The target was the RQC P-site tRNA stabilizing factor from Bacillota.

Target sequence: MRIDKFLKVSRLVKRRPIAKEMADQGRIKVNGRVVKSSYDVKVGDVIEVGYGKRQIKAKVRNIRETTKKSEASELYELID

Starting antibody Fv, numbered sequentially along each chain: VH: EVQLVQSGAEVKKPGSSVKVSCKASGGTVNFNPYSWVRQAPGQGLEWMGGIFRIDGTPNYAQKFQGRVTITADESTSTAYMELSSLRSEDTAVYYCARLDMPTPDDDSESWGQGTLVTVSS VL: NFMLTQPHSVSESPGKTVTISCTRSSGSIGSNSVYWYQQRPGSAPTTVIYRNDKRPSGVPDRFSGSIDSSSNSASLTISGLKTEDEADYYCQSGDFLSQTEVFGGGTKLTVL

The predicted pose of the binder on its target:
């Protein structure tokens, strides 16, 4: 799954175009490296994403094509 | 170096609205979040809300939800905060802050001089 | 929602070191960025620490920030205290998922 889609499905980002813009600006890292919006996400990946003061680090737990809003947090674990 | 200049002090009656402006000048223009923070006399800093320019959607503290509107105009490098249904407890200095992010790993924050809003009958 | 708790006041002598704590009530302190602000009477706040431990240009290196996940807190440490450091200090953190920010209650630093 593309990381721009994963960020949307997991509700870490509201809309897919926003995730693409963040990636184009180098604001998305996977396992410590800057990635393009087309990066193929894997379970166990550590995503760093943010803009301004809104910075988080999340470990990928599950990858699903569609996710209910109430279940979106099951796709990742927030880490330090 | 970015400078933020806010509109002048205002005296308002209860039930009215106030709109404070925050104009940015100088510095490097990038994707720039704006935040609005107030401080009542003798009190601490209170976050009211901000606009996250990349998505265009403002975010508000729950306390101000429904009374505050935050906007920005890119063409004039100016942010606005409007607070409606004013009460005496809204008497405070209102600050804007702007975040400049020249690289993904760095940010630089600038603060306006503050705008005193006095709400009295 | 969450709160950030700071001591109401701290004091120390010139040349000494002071640490100001900022404890987060819920959610992880380490999962969100922490900012620290200095405010002198009658003046706007200024940023002294951004993104947990980084100093803006012009802020002396005697100002440092840190995170302690075990106590769920952030700290501002000021070494080599000077009388000009006497001010109010605020921490700020947010919640990425709710898109909100919170300030700590503030700490009055007195340099005796």
């Amino acid at each position: 799954m593309r990381i721009d889609k994963f960020l949307k499905v997991s509700r870490l980002v509201k809309r897919r175009p926003i995730a693409k813009e963040m990636a184009d600006q180098g604001r998305i890292k996977v396992n410590g490296r800057v990635v393009k919006s087309s990066y193929d996400v894997k379970v166990g990946d550590v995503i760093e994403v943010g803009y301004g003061k809104r910075q988080i680090k999340a470990k990928v737990r599950n990858i699903r094509e569609t996710t209910k809003k109430s279940e979106a947090s099951e796709l990742y674990e927030l880490i330090d | 170096e970015v400078q933020l200049v806010q509109s002048g002090a205002e005296v308002k009656k209860p039930g009215s609205s106030v709109k404070v402006s925050c104009k940015a000048s100088g510095g490097t223009v990038n994707f720039n979040p704006y935040s609005w923070v107030r401080q009542a006399p003798g009190q601490g800093l209170e976050w009211m809300g901000g606009i996250f320019r990349i998505d265009g959607t403002p975010n508000y503290a729950q306390k101000f939800q429904g009374r505050v509107t935050i906007t920005a105009d890119e063409s004039t490098s100016t942010a606005y905060m409007e607070l409606s249904s004013l009460r005496s407890e809204d008497t405070a200095v209102y600050y804007c802050a702007r975040l400049d992010m020249p690289t993904p790993d760095d940010d630089s924050e600038s603060w306006g001089q503050g705008t005193l809003v006095t709400v009295s009958s | 929602n969450f709160m950030l708790t700071q001591p109401h006041s701290v004091s120390e002598s010139p040349g000494k070191t002071v640490t100001i704590s900022c404890t987060r009530s819920s959610g992880s302190i380490g999962s969100n960025s922490v900012y620290w602000y200095q405010q002198r009477p009658g003046s706007a706040p200024t940023t002294v620490i951004y993104r947990n431990d980084k100093r803006p240009s012009g802020v002396p290196d005697r100002f440092s920030g840190s995170i302690d996940s075990s106590s769920n807190s952030a700290s501002l440490t000021i070494s080599g205290l000077k009388t000009e450091d006497e001010a109010d200090y605020y921490c700020q953190s947010g919640d990425f998922l709710s898109q909100t920010e919170v300030f700590g209650g503030g700490t009055k630093l007195t340099v005796l």

All structures and outcomes described here were predicted by a model, and none was checked by experiment.

The first step put methionine in place of L:Phe96 (L: and H: mark the binder's light and heavy chains; target residues have no prefix). The phenylalanine lay against Leu12, Arg54 and Ile56. The variant scored below the starting design, which remained the baseline. Methionine kept Arg54 and Ile56 but lost Leu12, suggesting that a slender side chain filled this site less well than a ring.

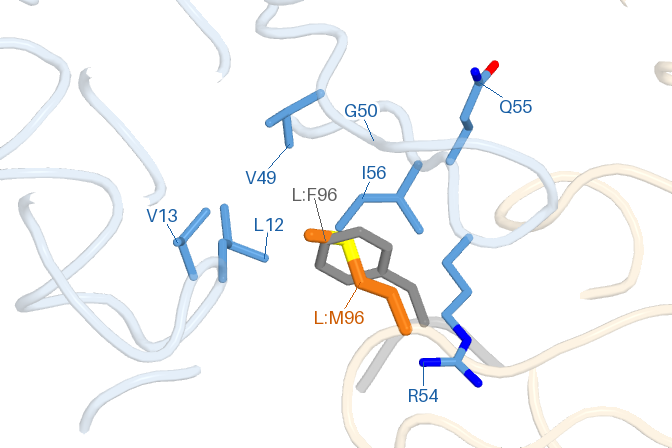
Methionine (orange) in place of L:Phe96 (gray), with target residues in blue, including Leu12, Arg54 and Ile56. Throughout, dashed lines are the polar contacts of just the one model drawn; the text follows the consensus of the predictions, so the two can differ.

Next came prolines in place of H:Asp55, which rested on Ile18, and H:Asn59, which grazed Lys14 and Arg54. The pair was predicted to be tolerated, without a clear gain, and was not kept. Both prolines made only glancing contacts. H:Ile54 lost Glu21 while L:Phe96 picked up Met22 and Gly50, changes that may have offset each other.

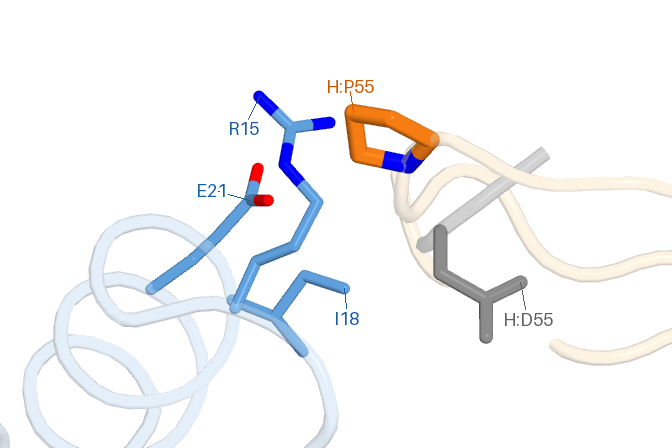
Proline in place of H:Asp55, beside target Arg15, Ile18 and Glu21.

The third step combined tyrosine in place of L:Gly30, which just reached Asp80, with valine in place of L:Phe96, the partner of Leu12, Arg54 and Ile56. This was a poorer predicted binder. The tyrosine settled on Asp80, but L:Ser28 lost its hydrogen bond there, valine missed Leu12, and H:Phe31 and H:Pro33 came away from Tyr51. Losing the ring at L:96 plausibly contributed, although the two effects could not be separated.

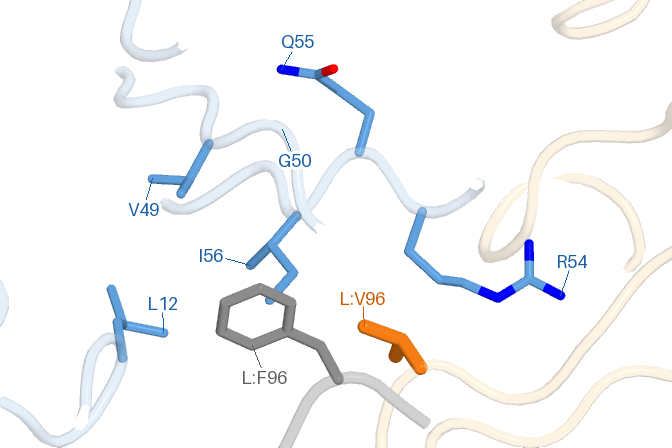
Valine in place of L:Phe96, with target Leu12, Arg54 and Ile56.

Lysine in place of H:Asp55, the neighbor of Ile18, was then paired with isoleucine in place of L:Phe96, again altering the contact with Leu12, Arg54 and Ile56. The variant was predicted to bind far worse. It could not be placed reliably on the target, so no contacts showed whether the reversed charge or the missing ring mattered more.

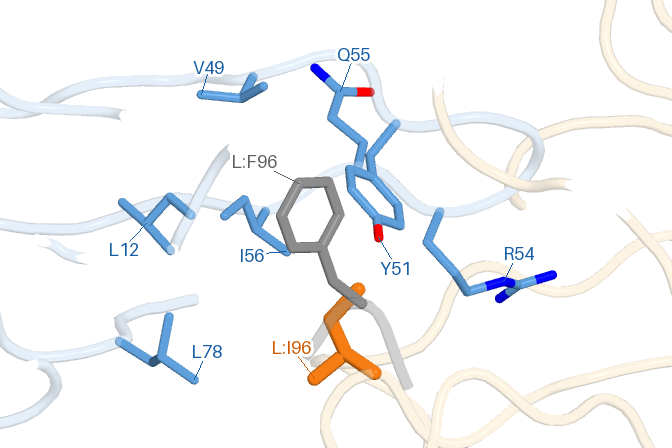
Isoleucine in place of L:Phe96, with target Leu12, Tyr51, Arg54 and Ile56.

The fifth step put phenylalanine in place of L:Ser31, which hydrogen-bonded to the backbone of Ile79. It scored about level with the baseline and was not carried forward. The ring spread over Leu78, Ile79 and Asp80, while H:Phe31 lost Gln25. The added packing apparently only made up for what was given away.

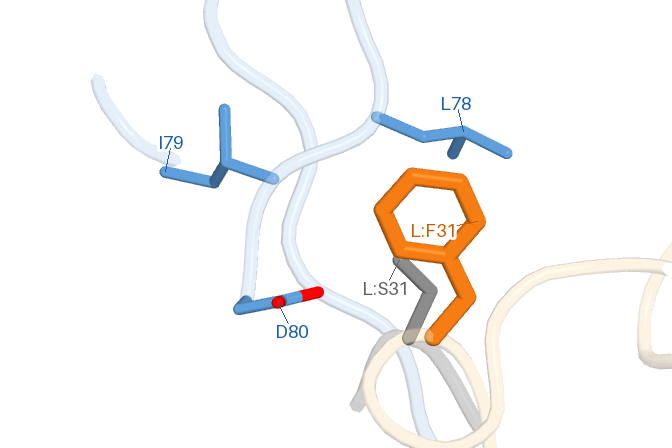
Phenylalanine in place of L:Ser31, alongside target Leu78, Ile79 and Asp80.

In CDR-H3, tryptophan in place of H:Met101 came with glycine in place of H:Glu109. The methionine had leaned on Tyr51, and the glutamate had formed a salt bridge with Lys53. Together the mutations were predicted to be severely damaging, and no dependable binding geometry emerged. Glycine could not pair with the lysine's charge, and tryptophan may have been too bulky, but neither was tried alone.

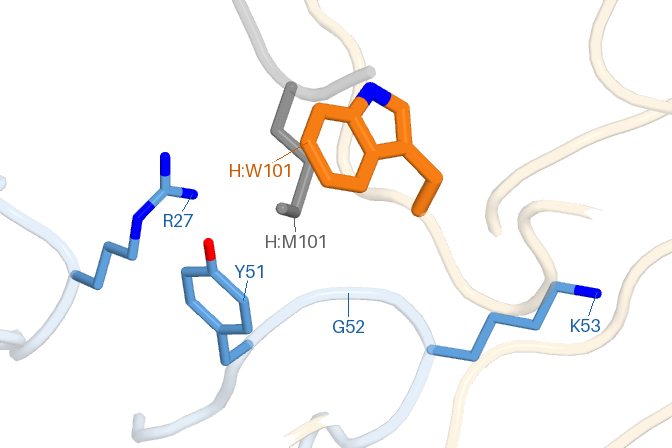
Tryptophan in place of H:Met101, overlaid on the baseline pose with target Arg27, Tyr51 and Lys53.

The seventh step introduced leucine in place of H:Phe31 and serine in place of H:Leu99. H:Phe31 had contacted Glu21, Gln25 and Tyr51, with a backbone hydrogen bond to the latter, and H:Leu99 had covered Gly52. The variant scored below the baseline. Its position on the target was uncertain, so reduced hydrophobic contact was only a possible explanation.

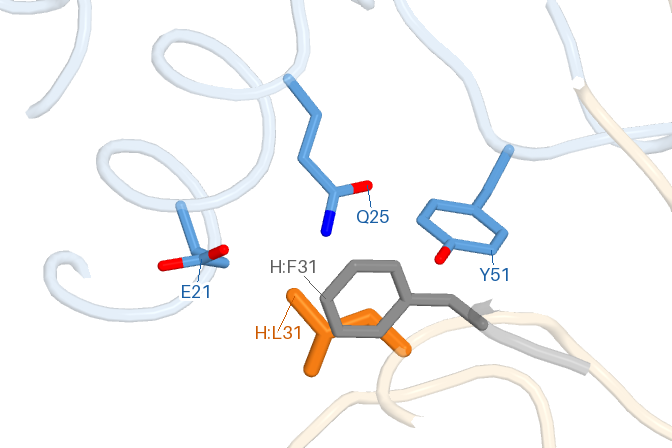
Leucine in place of H:Phe31, with target Glu21, Gln25 and Tyr51.

Aspartate in place of L:Glu101 followed, shortening a CDR-L3 side chain that lay against Lys53. This design was predicted to bind far better and became the baseline. The aspartate formed a salt bridge with Arg54, and new backbone hydrogen bonds joined L:Ser33 to Gln55 and L:Thr100 to Arg54. Tyr51 exchanged H:Phe31 and H:Pro33 for L:Gln99, and L:Phe96 left Leu12. With the charge unchanged, the gain probably came from geometry: one methylene fewer seemed to position the carboxylate for the arginine and let nearby backbone engage.

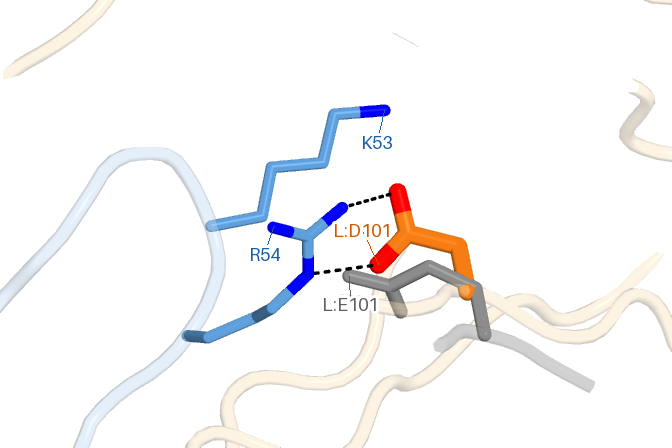
Aspartate in place of L:Glu101, with target Lys53 and Arg54.

On that background came arginine in place of L:Ser28 and serine in place of L:Phe96. L:Ser28 had hydrogen-bonded to Asp80, and the ring by then touched Val49, Tyr51, Arg54, Gln55 and Ile56. The result was a far poorer predicted binder. The arginine found no stable partner, the new serine only brushed Gln55 and Asp80, and the antibody shifted, shedding CDR-H2 contacts with Ile18, Glu21 and Tyr51. This fitted an anchoring role for the ring, though the lost Asp80 bond may also have counted.

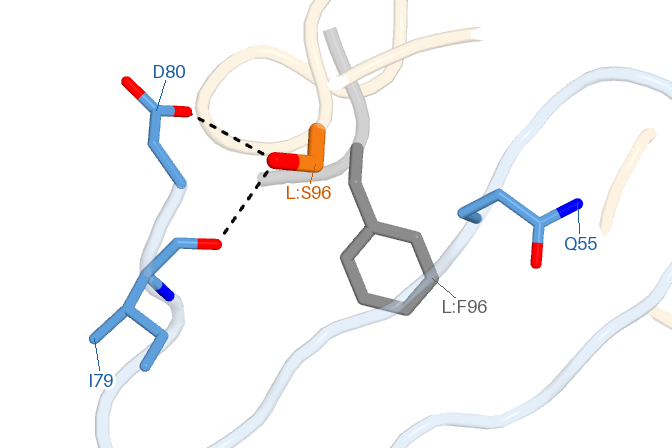
Serine in place of L:Phe96, with the earlier binder overlaid on the new pose near target Gln55, Ile79 and Asp80.

The tenth step put glutamate in place of H:Met101, which in this baseline lay along Arg27 and made a backbone hydrogen bond to it. The mutation was predicted to be strongly damaging. Although an acid might have been expected to pair with the arginine, it held no lasting target contact, and the backbone bond from L:Ser33 to Gln55 disappeared. The site seemed to prefer a flexible nonpolar chain, perhaps because stripping water from a carboxylate is costly.

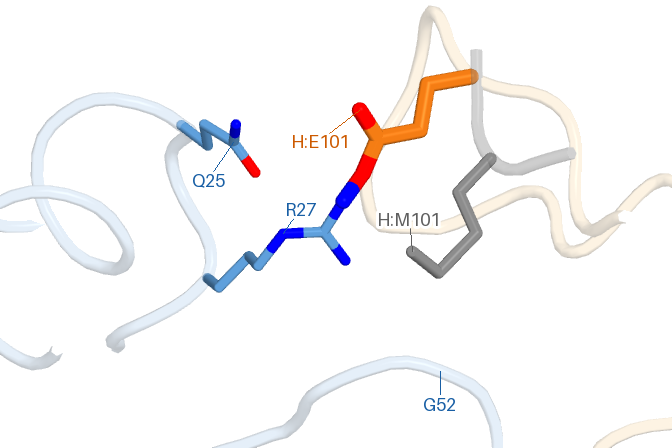
Glutamate in place of H:Met101, with target Gln25, Arg27 and Gly52.

Tyrosine in place of H:Asn32 was then tried with asparagine in place of L:Ser33. H:Asn32 had no consistent target contact, whereas L:Ser33 hydrogen-bonded to Gln55. The pair scored above the baseline, and both were kept. L:Asn33 still bonded to Gln55, and it also hydrogen-bonded to the Gly52 backbone and paired its own backbone with that of Lys53. Elsewhere, H:Asp55 gained a salt bridge with Lys14, while L:Thr100 lost its bond to Arg54. The asparagine's wider polar network was a plausible cause, but H:Tyr32, though not steadily touching the target, could have helped indirectly.

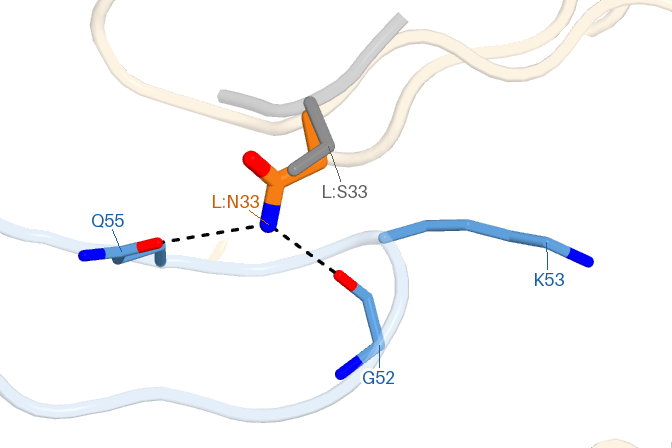
Asparagine in place of L:Ser33, with target Gly52, Lys53 and Gln55.

The twelfth step put glutamate in place of L:Gly94, whose backbone was hydrogen-bonded to that of Lys53. The variant scored far below the baseline and had no well-defined placement on the target. Such a close approach of two backbones probably left little room for a side chain, especially a charged one.

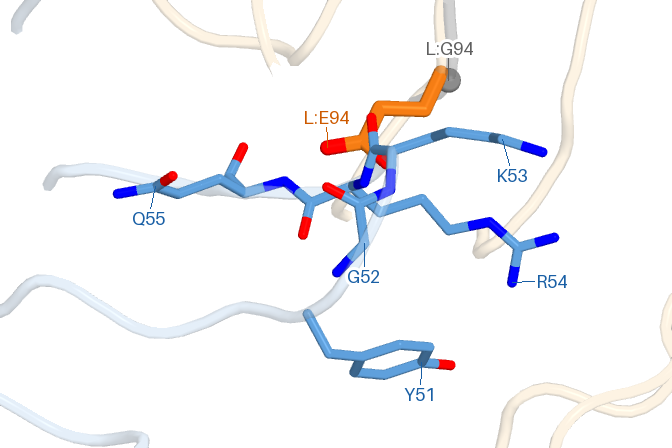
Glutamate in place of L:Gly94, overlaid on the baseline pose with target Tyr51 through Gln55.

Leucine in place of H:Ile54, which contacted Glu21, came next, along with asparagine in place of H:Leu99, by then only skimming Gly52 and Lys53. This variant was predicted to bind much worse. Yet H:Leu54 still met Glu21, and H:Asn99 lightly touched Tyr51 and Gly52. The contacts did not explain so large a drop.

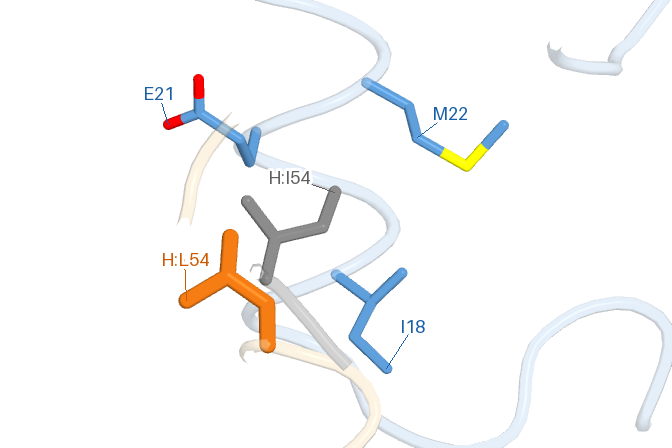
Leucine in place of H:Ile54, with target Ile18, Glu21 and Met22.

The fourteenth step put leucine in place of H:Pro33, a CDR-H1 residue that no longer had a persistent target contact. The mutation was predicted to be advantageous and joined the baseline. Leucine itself only grazed Arg54, but H:Ile54 gained Ile18, H:Thr103 made a backbone hydrogen bond to Arg27, and L:Gln99 lay against Tyr51. The benefit was probably indirect, with release of the proline's backbone constraint perhaps letting neighboring loops settle.

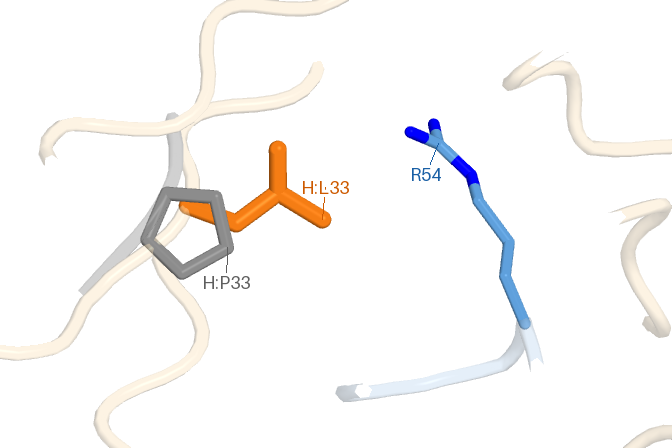
Leucine in place of H:Pro33, near target Arg54.

Alanine in place of L:Ser93 changed a residue in marginal contact with Lys53. It was predicted to be tolerated, with essentially no change, and the baseline kept its serine. Alanine had no regular contact with the target, and the hydroxyl had apparently contributed little.

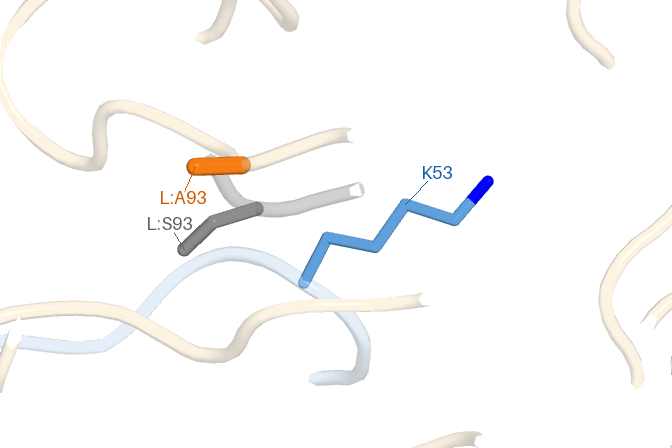
Alanine in place of L:Ser93, near target Lys53.

The best design was therefore that of the fourteenth step, a far better predicted binder than the start, with a confidently modelled interface. It carried aspartate in place of L:Glu101, tyrosine in place of H:Asn32, asparagine in place of L:Ser33 and leucine in place of H:Pro33.

Its sequence: VH: EVQLVQSGAEVKKPGSSVKVSCKASGGTVNFYLYSWVRQAPGQGLEWMGGIFRIDGTPNYAQKFQGRVTITADESTSTAYMELSSLRSEDTAVYYCARLDMPTPDDDSESWGQGTLVTVSS VL: NFMLTQPHSVSESPGKTVTISCTRSSGSIGSNNVYWYQQRPGSAPTTVIYRNDKRPSGVPDRFSGSIDSSSNSASLTISGLKTEDEADYYCQSGDFLSQTDVFGGGTKLTVL

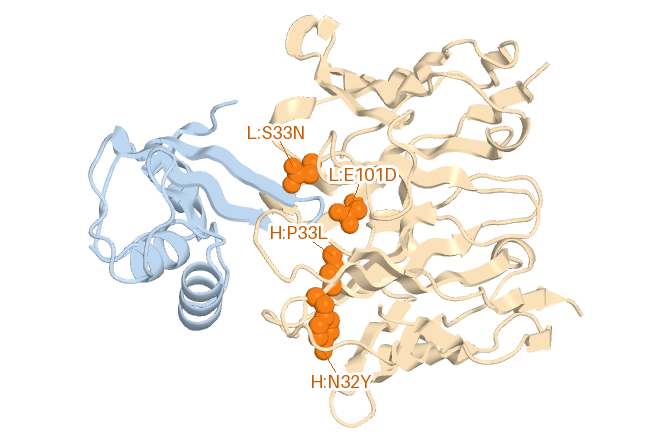
The final complex, with the target in pale blue, the binder in pale orange and the side chains that differ from the start as orange spheres.

Overall, the predictions favored a binder that gripped the target from Val49 to Ile56, especially the loop bearing Lys53 and Arg54. Each of these had an acidic partner: H:Glu109 for Lys53, supported by hydrogen bonds from L:Tyr37 and L:Gln92, and the short L:Asp101 for Arg54. Glycine at L:94 and asparagine at L:33 engaged the loop's backbone. Around this polar core, the favored design had an aromatic ring at L:96, H:Phe31, H:Phe52 and the nonpolar H:Met101 against Tyr51, H:Ile54 on the helix at Ile18 and Glu21, and leucine rather than proline at H:33.

The predictions argued against removing the ring at L:96 or placing glutamate at L:94 or H:101. Polar replacements of H:Leu99 and loss of H:Glu109 also fared poorly, although these were seen only alongside other mutations. Extra aromatic packing near Asp80 brought no predicted gain.